Researcher: The surface our binder covers is mostly helical: two stretches of helix offer greasy side chains edged by polar and acidic ones, and nearby loops and a short strand complete the patch. It belongs to a helix-turn-helix domain-containing protein from Paenibacillus, a fold best known for binding DNA. The chain may be only one domain of the full protein.
The target sequence: MQTDIGQPELQSLLLLMYRNFPDVVNIDQLCVMLGNISTKTAYKLLQAERIQHFKIGRIYKIPKIYIIEYLATVINGTSPSSFHTLPH
The binder is an antibody Fv, with residues numbered sequentially along each chain shown, and it starts as: VH: EVQLVESGGGLVQPGGSLRLSCAASGFFILFSRIHWVRQAPGKGLEWVASIHPYFGIGYYADSVKGRFTISADTSKNTAYLQMNSLRAEDTAVYYCARAKRLSVPGLGLDYWGQGTLVTVSS VL: DIQMTQSPSSLSASVGDRVTITCRASQSIKNYLAWYQQKPGKAPKLLIYSATSLQSGVPSRFSGSRSGTDFTLTISSLQPEDFATYYCQQSSGFFGGKLTFGQGTKVEIK

A model of the two together, with the target as the first chain:
């Protein structure tokens, strides 16, 4: 019996959860949204192009919608053991 | 269960207008870049336009810039292609298709509609 | 704008043959290339994405490779259902918003 929330339902839940974040976030906001990960881990994800983004000068700018898509994919696509393999 | 259904094609005179619709089901278009791709009779595939549905930003092939406008209504889960100043060379089957993921380039168009025919003829 | 040059424009082959189709990009496109199969009267079907990744449900006889700006689709042992037209497609622009298709390669029965 599957207990997974469907992808569209999960995307809707994540949109609601993060409704108070701006449409484009900075690195610190990204860290909060990904469960209070370190900036080092967040930079690795961005540099590996796991989450699409752009820069203004040296400042990373990350569309919230891409973060939600990433989270929905990771949550639905991972077992607990797979989740532990995320890059540092 | 992912489906895209195009509608709104037909016969139109040069200089006329048509609005094509791409109704999506089984996914939110908010999380998919929607593309229009056309194919003239006996010819290859030609990309026409795409929309980033979250920011509402449209991209266009040079051959249609200024004449075509892509839009989306996320509440209806539908994308549109407004075609103005139509020319004979716009005659084609028009497909809508989705990018595999919004946030990752290069993943291709994994679902396509069956197409709608637009004929521009006197 | 990025140009995609696909070759050959057509080829004839027999069932069981190894078939190779090539696309060349006019500049670097990283691995942002997809391959499609299209049969008459039908919409295109995605075969390969990200230059080398096999789409779910596509037989393993299809493979993609990249060398610089040269991309290759290979069918290791052609089957009767593989007679079709094949297209490469690159994505470019801000967040992959612009596409270009190759001219197509028609694979015909010999």
């Amino acid at each position: 019996m599957q207990t997974d929330i469907g992808q569209p339902e999960l995307q809707s839940l994540l949109l609601l959860m993060y409704r108070n974040f701006p449409d484009v976030v900075n690195i610190d906001q990204l860290c909060v949204m990904l469960g209070n990960i370190s900036t080092k881990t967040a930079y690795k994800l961005l540099q590996a192009e796991r989450i699409q983004h752009f820069k203004i000068g040296r400042i990373y700018k990350i569309p919230k919608i891409y973060i939600i898509e990433y989270l929905a994919t990771v949550i639905n696509g991972t077992s607990p053991s797979s989740f532990h393999t995320l890059p540092h | 269960e992912v489906q895209l259904v195009e509608s709104g094609g037909g016969l139109v005179q040069p200089g006329g207008s048509l609005r094509l619709s791409c109704a999506a089901s089984g996914f939110f278009i908010l999380f998919s870049r929607i593309h229009w791709v056309r194919q003239a009779p006996g010819k290859g595939l030609e990309w026409v336009a795409s929309i980033h549905p979250y920011f509402g930003i449209g991209y266009y092939a040079d051959s249609v810039k200024g004449r075509f406008t892509i839009s989306a209504d996320t509440s209806k889960n539908t994308a549109y292609l407004q075609m103005n100043s139509l020319r004979a060379e716009d005659t084609a089957v028009y497909y809508c298709a989705r990018a595999k993921r919004l946030s990752v380039p290069g993943l291709g168009l994994d679902y396509w509609g069956q197409g709608t025919l637009v004929t521009v003829s006197s | 704008d990025i140009q995609m040059t696909q070759s050959p424009s057509s080829l004839s082959a027999s069932v069981g043959d190894r078939v190779t189709i090539t696309c060349r990009a006019s500049q670097s496109i990283k691995n942002y290339l997809a391959w499609y199969q299209q049969k008459p009267g039908k919409a295109p079907k995605l075969l390969i994405y990200s230059a080398t990744s096999l789409q779910s449900g596509v037989p393993s006889r299809f493979s993609g490779s990249r060398s610089g700006t040269d991309f290759t689709l290979t069918i290791s042992s052609l089957q009767p259902e593989d007679f079709a037209t094949y297209y490469c497609q690159q994505s470019s622009g801000f967040f992959g918003g612009k596409l270009t298709f190759g001219q197509g390669t028609k694979v015909e029965i010999k």
What holds the two together at the outset?

Modeller: Everything here is computed: the structures are models, and each verdict on binding is a prediction resting on a score of the modelled interface, not a measurement. In the starting model, heavy-chain F31 sits among target Q11, L15, I65 and I68, with L30 beside it on I65 and F28 on P8. Heavy-chain H52 and Y54 hydrogen-bond to target Y66 and D23, while F55 covers V24 and P63. In the third heavy-chain loop, R101 forms a salt bridge with E69, L102 lies on I65 and Y66, and S103 hydrogen-bonds to E69. Light-chain F94 and F95 cover the area around F54. This is the first baseline.

Researcher: How would heavy-chain F31->T with light-chain Y32->N change the interaction with the target?

Modeller: It is predicted to weaken it. Heavy-chain F31 fills a greasy spot between target Q11, L15, I65 and I68, whereas T31 has no reliably modelled position. Light-chain Y32 only grazes E49, and N32 can't be placed with confidence either. Threonine is probably too small and polar to replace the ring, though the two changes aren't separated. The baseline stays.

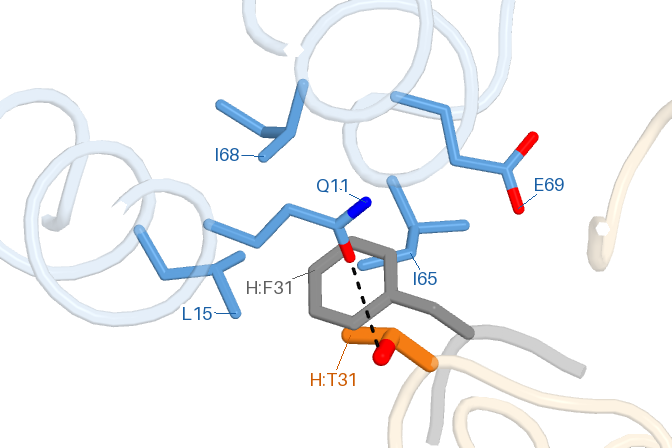
Heavy-chain F31->T near target Q11, L15, I65, I68 and E69, with the old side chain gray, the new one orange and the target's residues blue. Only one of the repeated predictions is pictured each time, with dashes for its possible hydrogen bonds; the discussion ignores those that don't recur across predictions.

Researcher: Predict the consequence of heavy-chain F28->L for target engagement.

Modeller: Probably stronger engagement, so L28 joins the baseline. Both the old and new side chains rest on target P8. Elsewhere, heavy-chain R101 no longer packs against E69, although their salt bridge remains. Leucine is greasy like phenylalanine but smaller, which may suit the spot beside the proline; the contacts themselves don't show a clear gain.

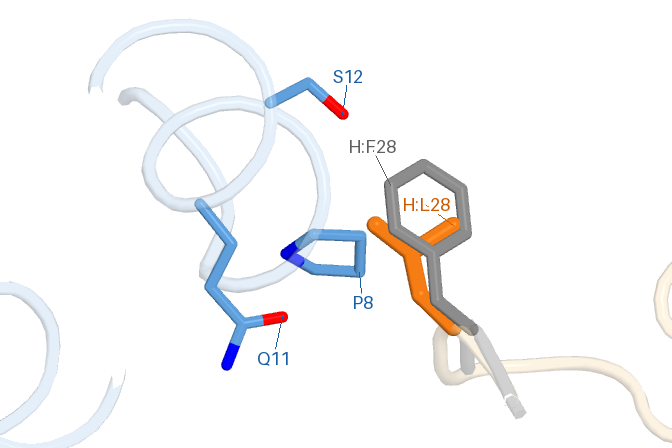
Heavy-chain F28->L beside target P8, Q11 and S12.

Researcher: Is the binding of the binder to the target lower or higher after heavy-chain L28->Y/S103->G?

Modeller: Lower, by prediction. L28 rests on target P8; Y28 reaches over P8, Q11, S12 and L15 but touches them only lightly. S103 packs on Y66, pairs backbone to backbone with Q52 and hydrogen-bonds to E69, while G103 merely skims Q52 and Y66. Glycine has no hydroxyl to offer E69, a likely part of the loss, but the variant can't apportion blame. The baseline is unchanged.

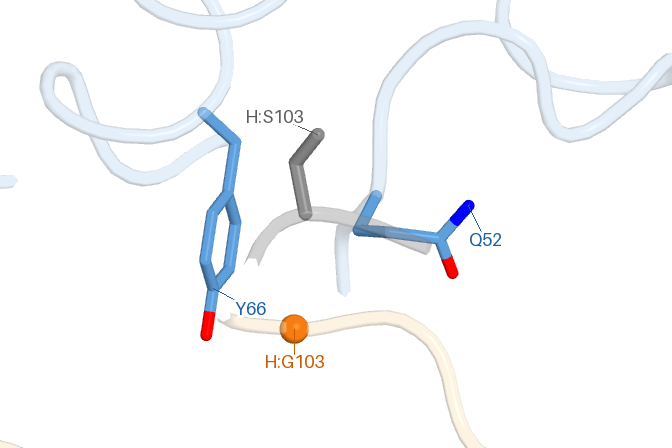
Heavy-chain S103->G near target Q52 and Y66, with the old binder laid onto the new pose.

Researcher: Would the heavy-chain F27->L/S103->D variant outcompete the baseline for the target?

Modeller: No, plausibly it would lose, according to the model. L27 grazes target P8 just as F27 does. D103 still packs on Q52 and Y66, but S103's hydrogen bonds are gone and a negative charge now sits near the negative E69. That repulsion is a reasonable suspect. Heavy-chain L30 gains L15 and R101 packs on E69 again, while heavy-chain P105 loses Q52 and both light-chain F94 and F95 lose F54. The baseline keeps F27 and S103.

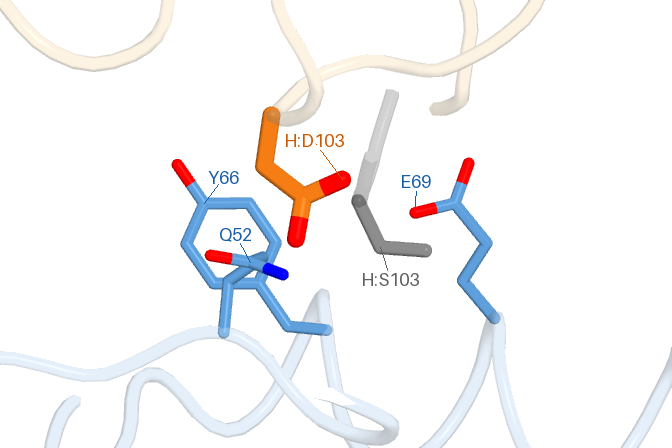
Heavy-chain S103->D near target Q52, Y66 and E69, with the old binder laid onto the new pose.

Researcher: How would heavy-chain R101->T/V104->T change the interaction with the target?

Modeller: It is predicted to strengthen it, and both changes enter the baseline. This is surprising on contacts alone: R101 gives up its salt bridge with target E69, and T101 only brushes that residue. V104 lightly touches E49, R50 and Q52; T104 keeps just Q52. Heavy-chain L30 gains L15 and S103 packs on Q52, but S103's backbone hydrogen bond to E69 disappears, as do heavy-chain P105's contact with Q52 and light-chain F95's with P63. Perhaps the salt bridge repays little of the cost of stripping water from two charges. The pair is untested separately, so neither change earns the credit.

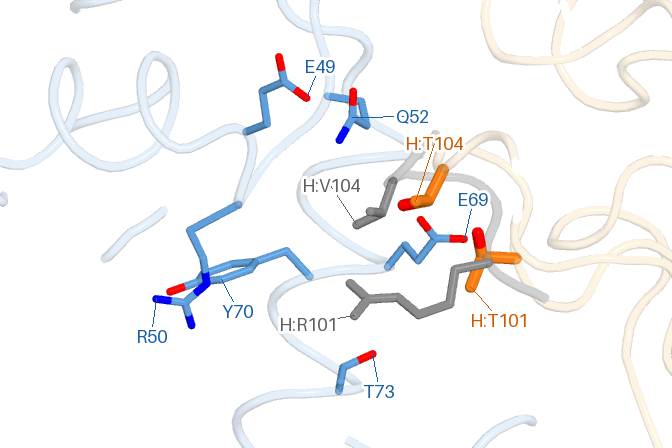
Heavy-chain R101->T/V104->T near target E49, R50, Q52, E69, Y70 and T73.

Researcher: Predict the consequence of heavy-chain S32->Y for target engagement.

Modeller: Probably stronger engagement, so Y32 is carried forward too. S32 has no steady contact with the target, while Y32 lightly touches Q11. The backbone hydrogen bond from heavy-chain S103 to E69 also returns. A larger aromatic side chain may simply cover more of the helix edge, though so light a touch explains only part of the result.

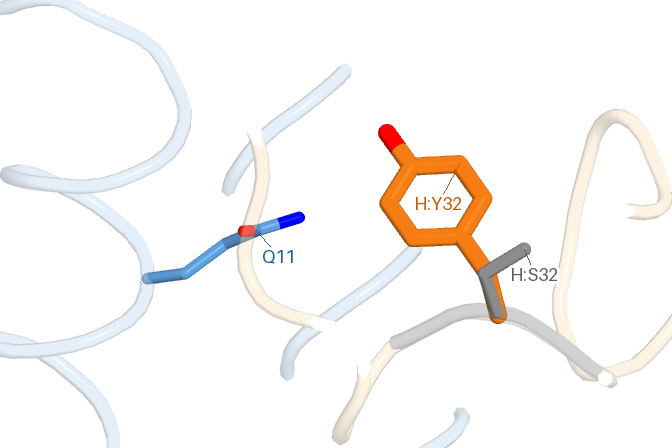
Heavy-chain S32->Y near target Q11.

Researcher: Is the binding of the binder to the target lower or higher after heavy-chain L28->V/Y54->D?

Modeller: Much lower, by prediction. Y54 hydrogen-bonds to target D23 and packs on both D23 and I65; L28 rests on P8. Neither V28 nor D54 has a trustworthy position in the new model. Aspartate would bring a negative charge towards D23 and lose the aromatic ring, a likely problem, but the shortened residue 28 may contribute. The baseline stands.

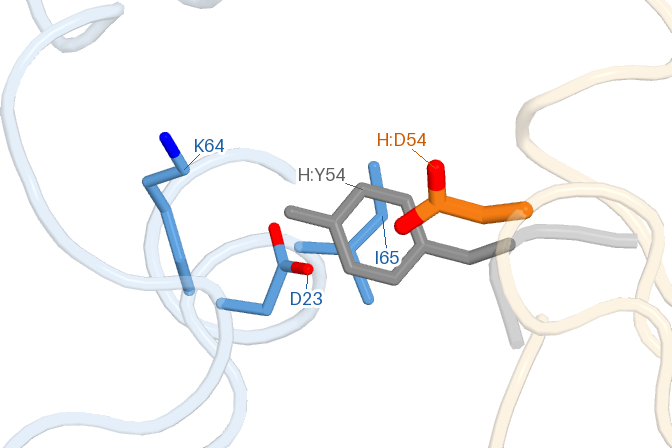
Heavy-chain Y54->D near target D23, K64 and I65, with the variant laid onto the earlier design's pose.

Researcher: Would the heavy-chain Y54->E/light-chain F95->H variant outcompete the baseline for the target?

Modeller: No, plausibly it would lose by a wide margin in the predictions. E54 still packs on target I65, but its charge matches that of nearby D23, where Y54 makes a hydrogen bond. Light-chain F95 covers Q52, H53, F54 and Y66; H95 keeps only Y66, adding a hydrogen bond there. Heavy-chain F55 also loses V24, and S103 loses its hydrogen bonds to E69. Like charges at D23 probably hurt, but the shares of the two changes are unknown. Neither is kept.

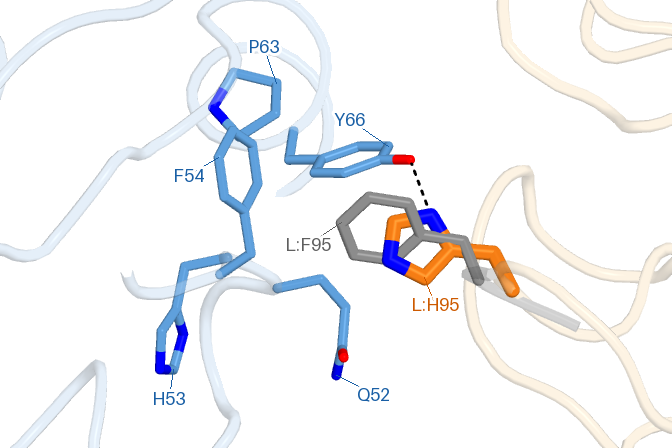
Light-chain F95->H near target Q52, H53, F54, P63 and Y66.

Researcher: How would heavy-chain L28->F/F55->L change the interaction with the target?

Modeller: It is predicted to weaken it greatly. In the baseline, L28 packs on target P8 and F55 covers V24 and P63. The new model places neither F28 nor L55 confidently, so it offers no dependable replacement contacts. Leucine lacks the flat ring that F55 lays over the loop, which may matter, but the two changes arrive together. The baseline holds.

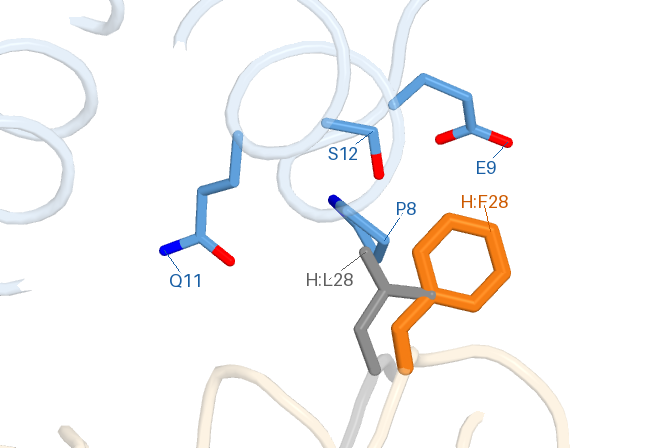
Heavy-chain L28->F near target P8, E9, Q11 and S12.

Researcher: Predict the consequence of heavy-chain Y54->R/F55->L for target engagement.

Modeller: Probably much weaker engagement. Y54's hydrogen bond to target D23 and its packing on D23 and I65 have no dependable successor, nor does F55's cover over V24 and P63. Both new side chains are poorly placed by the model. Two neighbouring aromatic rings vanish at once, a plausible reason for the drop, but this variant can't say which matters more. Y54 and F55 remain in the baseline.

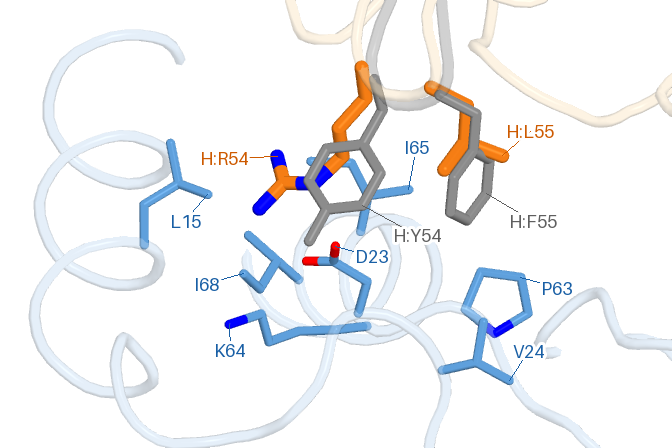
Heavy-chain Y54->R/F55->L near target L15, D23, V24, P63, K64, I65 and I68, with the variant laid onto the earlier design's pose.

Researcher: Is the binding of the binder to the target lower or higher after heavy-chain Y54->R alone?

Modeller: Much lower, by prediction. With F55 intact, this change is enough for a large loss on its own. Arginine's positive charge might be expected to attract target D23, yet R54 has no reliable position, and Y54's contacts with D23 and I65 can't be counted on. The likely lesson is that charge attraction doesn't replace an aromatic side chain that also hydrogen-bonds. The baseline keeps Y54.

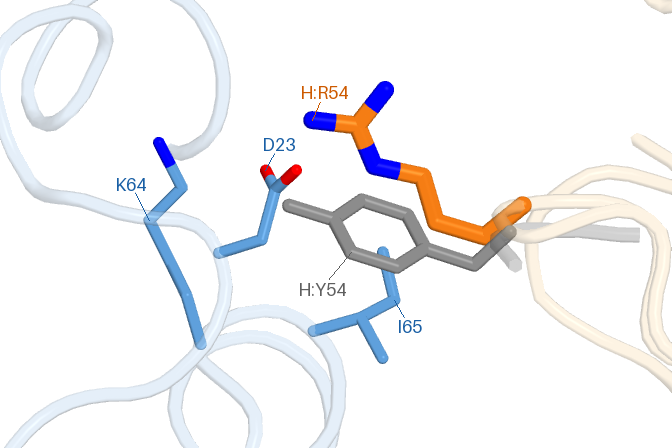
Heavy-chain Y54->R near target D23, K64 and I65, with the variant laid onto the earlier design's pose.

Researcher: Would the heavy-chain F31->W variant outcompete the baseline for the target?

Modeller: No, plausibly it would lose badly, as modelled. W31 still packs on the same four target residues as F31: Q11, L15, I65 and I68. The listed cost is next door, where heavy-chain L30 loses L15. Tryptophan is bulkier, so it may crowd its neighbour, though that one contact hardly accounts for so large a drop. F31 stays.

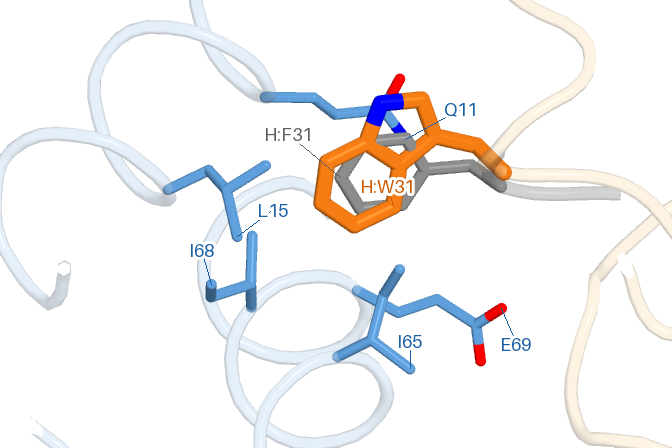
Heavy-chain F31->W near target Q11, L15, I65, I68 and E69.

Researcher: How would heavy-chain L28->D/T101->R change the interaction with the target?

Modeller: It is predicted to weaken it greatly. R101 regains its salt bridge with target E69 and packs on it, where T101 only brushes past. Meanwhile D28 gives up L28's packing on P8 for a faint touch on S12, and heavy-chain L30 loses L15. A charged side chain is probably a poor substitute for a greasy one beside proline. The restored salt bridge doesn't rescue the variant, but its own effect remains hidden. The baseline is unchanged.

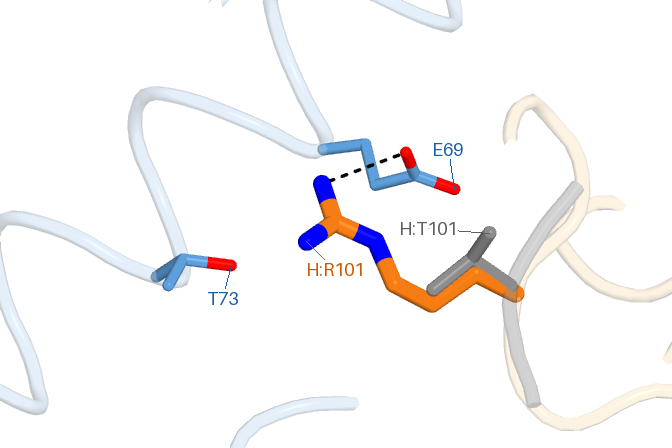
Heavy-chain T101->R near target E69 and T73.

Researcher: Predict the consequence of heavy-chain F31->Y for target engagement.

Modeller: Probably much weaker engagement. Tyrosine keeps the ring and adds a hydroxyl, yet Y31 has no confident position where F31 packs on target Q11, L15, I65 and I68. The likely difficulty is placing that extra polar group among mostly greasy neighbours. F31 remains in the baseline.

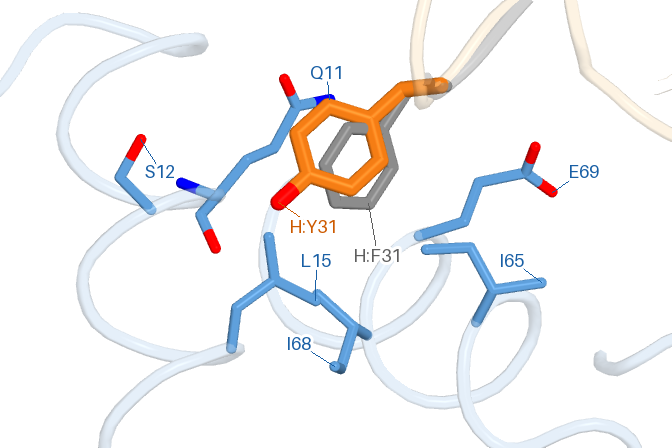
Heavy-chain F31->Y near target Q11, S12, L15, I65, I68 and E69, with the variant laid onto the earlier design's pose.

Researcher: Is the binding of the binder to the target lower or higher after heavy-chain L102->F?

Modeller: Much lower, by prediction. F102 still packs on target I65 and Y66, as L102 does, but the backbone hydrogen bond from residue 102 to E69 is lost, and so is the one from neighbouring S103. The bulkier ring may push the loop out of place. L102 is retained.

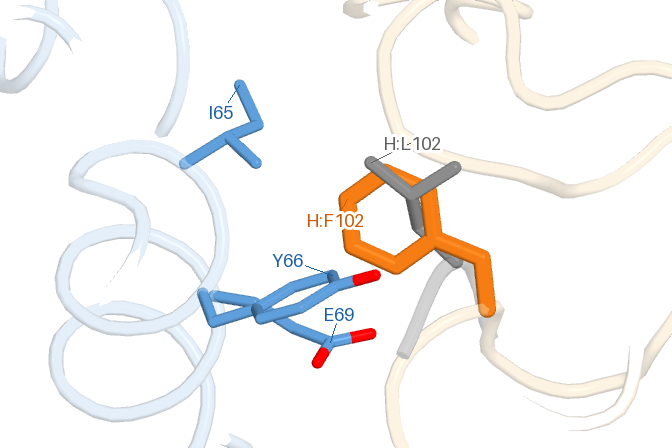
Heavy-chain L102->F near target I65, Y66 and E69.

Researcher: Would the heavy-chain L28->F variant, with no other change, outcompete the baseline for the target?

Modeller: No, plausibly it would lose, the model suggests. F28 packs on target P8 just as L28 does, and contacts are even gained elsewhere: heavy-chain F31 and Y32 reach I5, and T101 packs on E69. The contacts therefore don't explain the result. It does agree with the earlier preference for leucine over phenylalanine here, perhaps a matter of size. L28 stays.

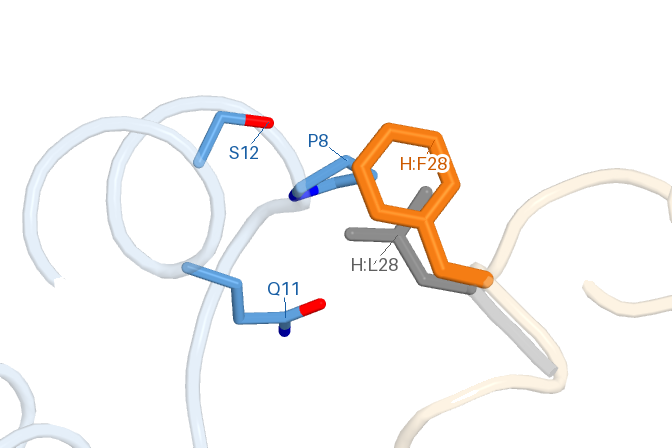
Heavy-chain L28->F near target P8, Q11 and S12.

Researcher: How would heavy-chain F27->D/L30->N change the interaction with the target?

Modeller: It is predicted to weaken it greatly. L30 packs on target L15 and I65, and F27 lightly touches P8; neither D27 nor N30 is confidently placed. Swapping two greasy side chains for a charged one and a polar one probably sacrifices water-shedding contact, though the variant doesn't separate them. The baseline keeps both originals.

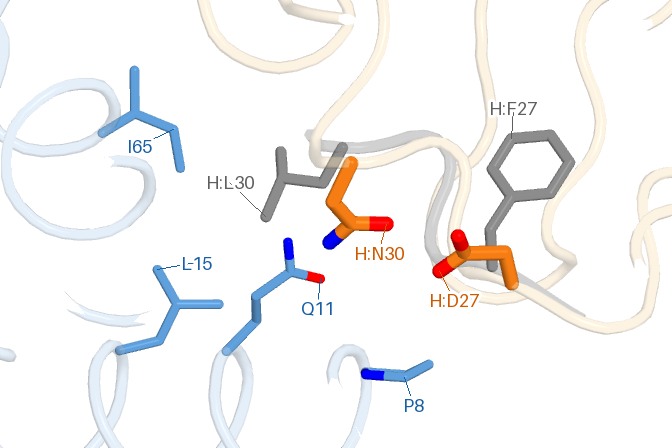
Heavy-chain F27->D/L30->N near target P8, Q11, L15 and I65, with the variant laid onto the earlier design's pose.

Researcher: Predict the consequence of heavy-chain F31->I/light-chain F95->I for target engagement.

Modeller: Probably much weaker engagement. Heavy-chain F31 packs on target Q11, L15, I65 and I68, and light-chain F95 on Q52, H53, F54 and Y66. Neither isoleucine has a dependable position. Isoleucine is greasy but not aromatic, so grease alone may not be enough, though the loss can't be assigned to either site. The baseline survives intact.

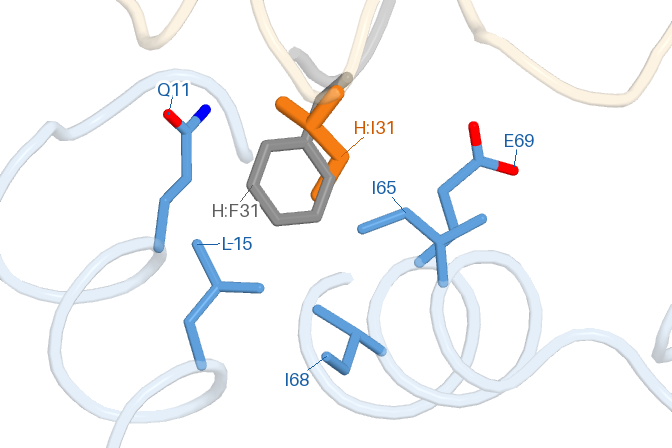
Heavy-chain F31->I near target Q11, L15, I65, I68 and E69.

Researcher: Which design stands as the overall best, then?

Modeller: The baseline carrying heavy-chain F28->L, S32->Y, R101->T and V104->T, with the light chain untouched. It is predicted to bind far better than the starting design, and its modelled interface is held with moderate confidence.
The final sequences: VH: EVQLVESGGGLVQPGGSLRLSCAASGFLILFYRIHWVRQAPGKGLEWVASIHPYFGIGYYADSVKGRFTISADTSKNTAYLQMNSLRAEDTAVYYCARAKTLSTPGLGLDYWGQGTLVTVSS VL: DIQMTQSPSSLSASVGDRVTITCRASQSIKNYLAWYQQKPGKAPKLLIYSATSLQSGVPSRFSGSRSGTDFTLTISSLQPEDFATYYCQQSSGFFGGKLTFGQGTKVEIK

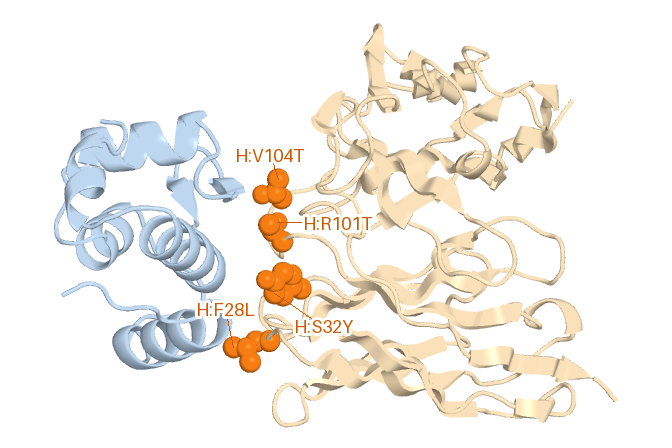
The whole final complex, with the target pale blue, the binder pale orange and the side chains that differ from the start shown as orange spheres.

Researcher: What does this target want from a binder?

Modeller: The predictions favor a greasy, closely fitted core with a few well-placed hydrogen bonds. Heavy-chain F31 is central, set against target Q11, L15, I65 and I68: tryptophan and tyrosine each do much worse alone, and threonine and isoleucine lose in paired variants. Beside it, L30 should probably stay greasy, and leucine at 28 is preferred to phenylalanine against P8. Tyrosine at 32 helps, for reasons the contacts only partly show.

Heavy-chain Y54 wants to remain tyrosine, bonding to target D23 and packing on I65. Arginine fails there by itself, and acidic residues fail in combinations. F55, over V24 and P63, and light-chain F95, around F54, look best left aromatic, but neither is tested alone.

In the third heavy-chain loop, L102 suits I65 and Y66, and phenylalanine there is costly. A small hydroxyl-bearing S103 fits beside E69; glycine and aspartate both appear in losing pairs. The salt bridge from residue 101 to E69 seems dispensable, since the design improves without it, although V104->T comes along in that step. The things to avoid, then, are extra bulk at 31 or 102, negative charge near D23 or E69, and trusting a charge pair or a longer list of contacts to guarantee tighter predicted binding.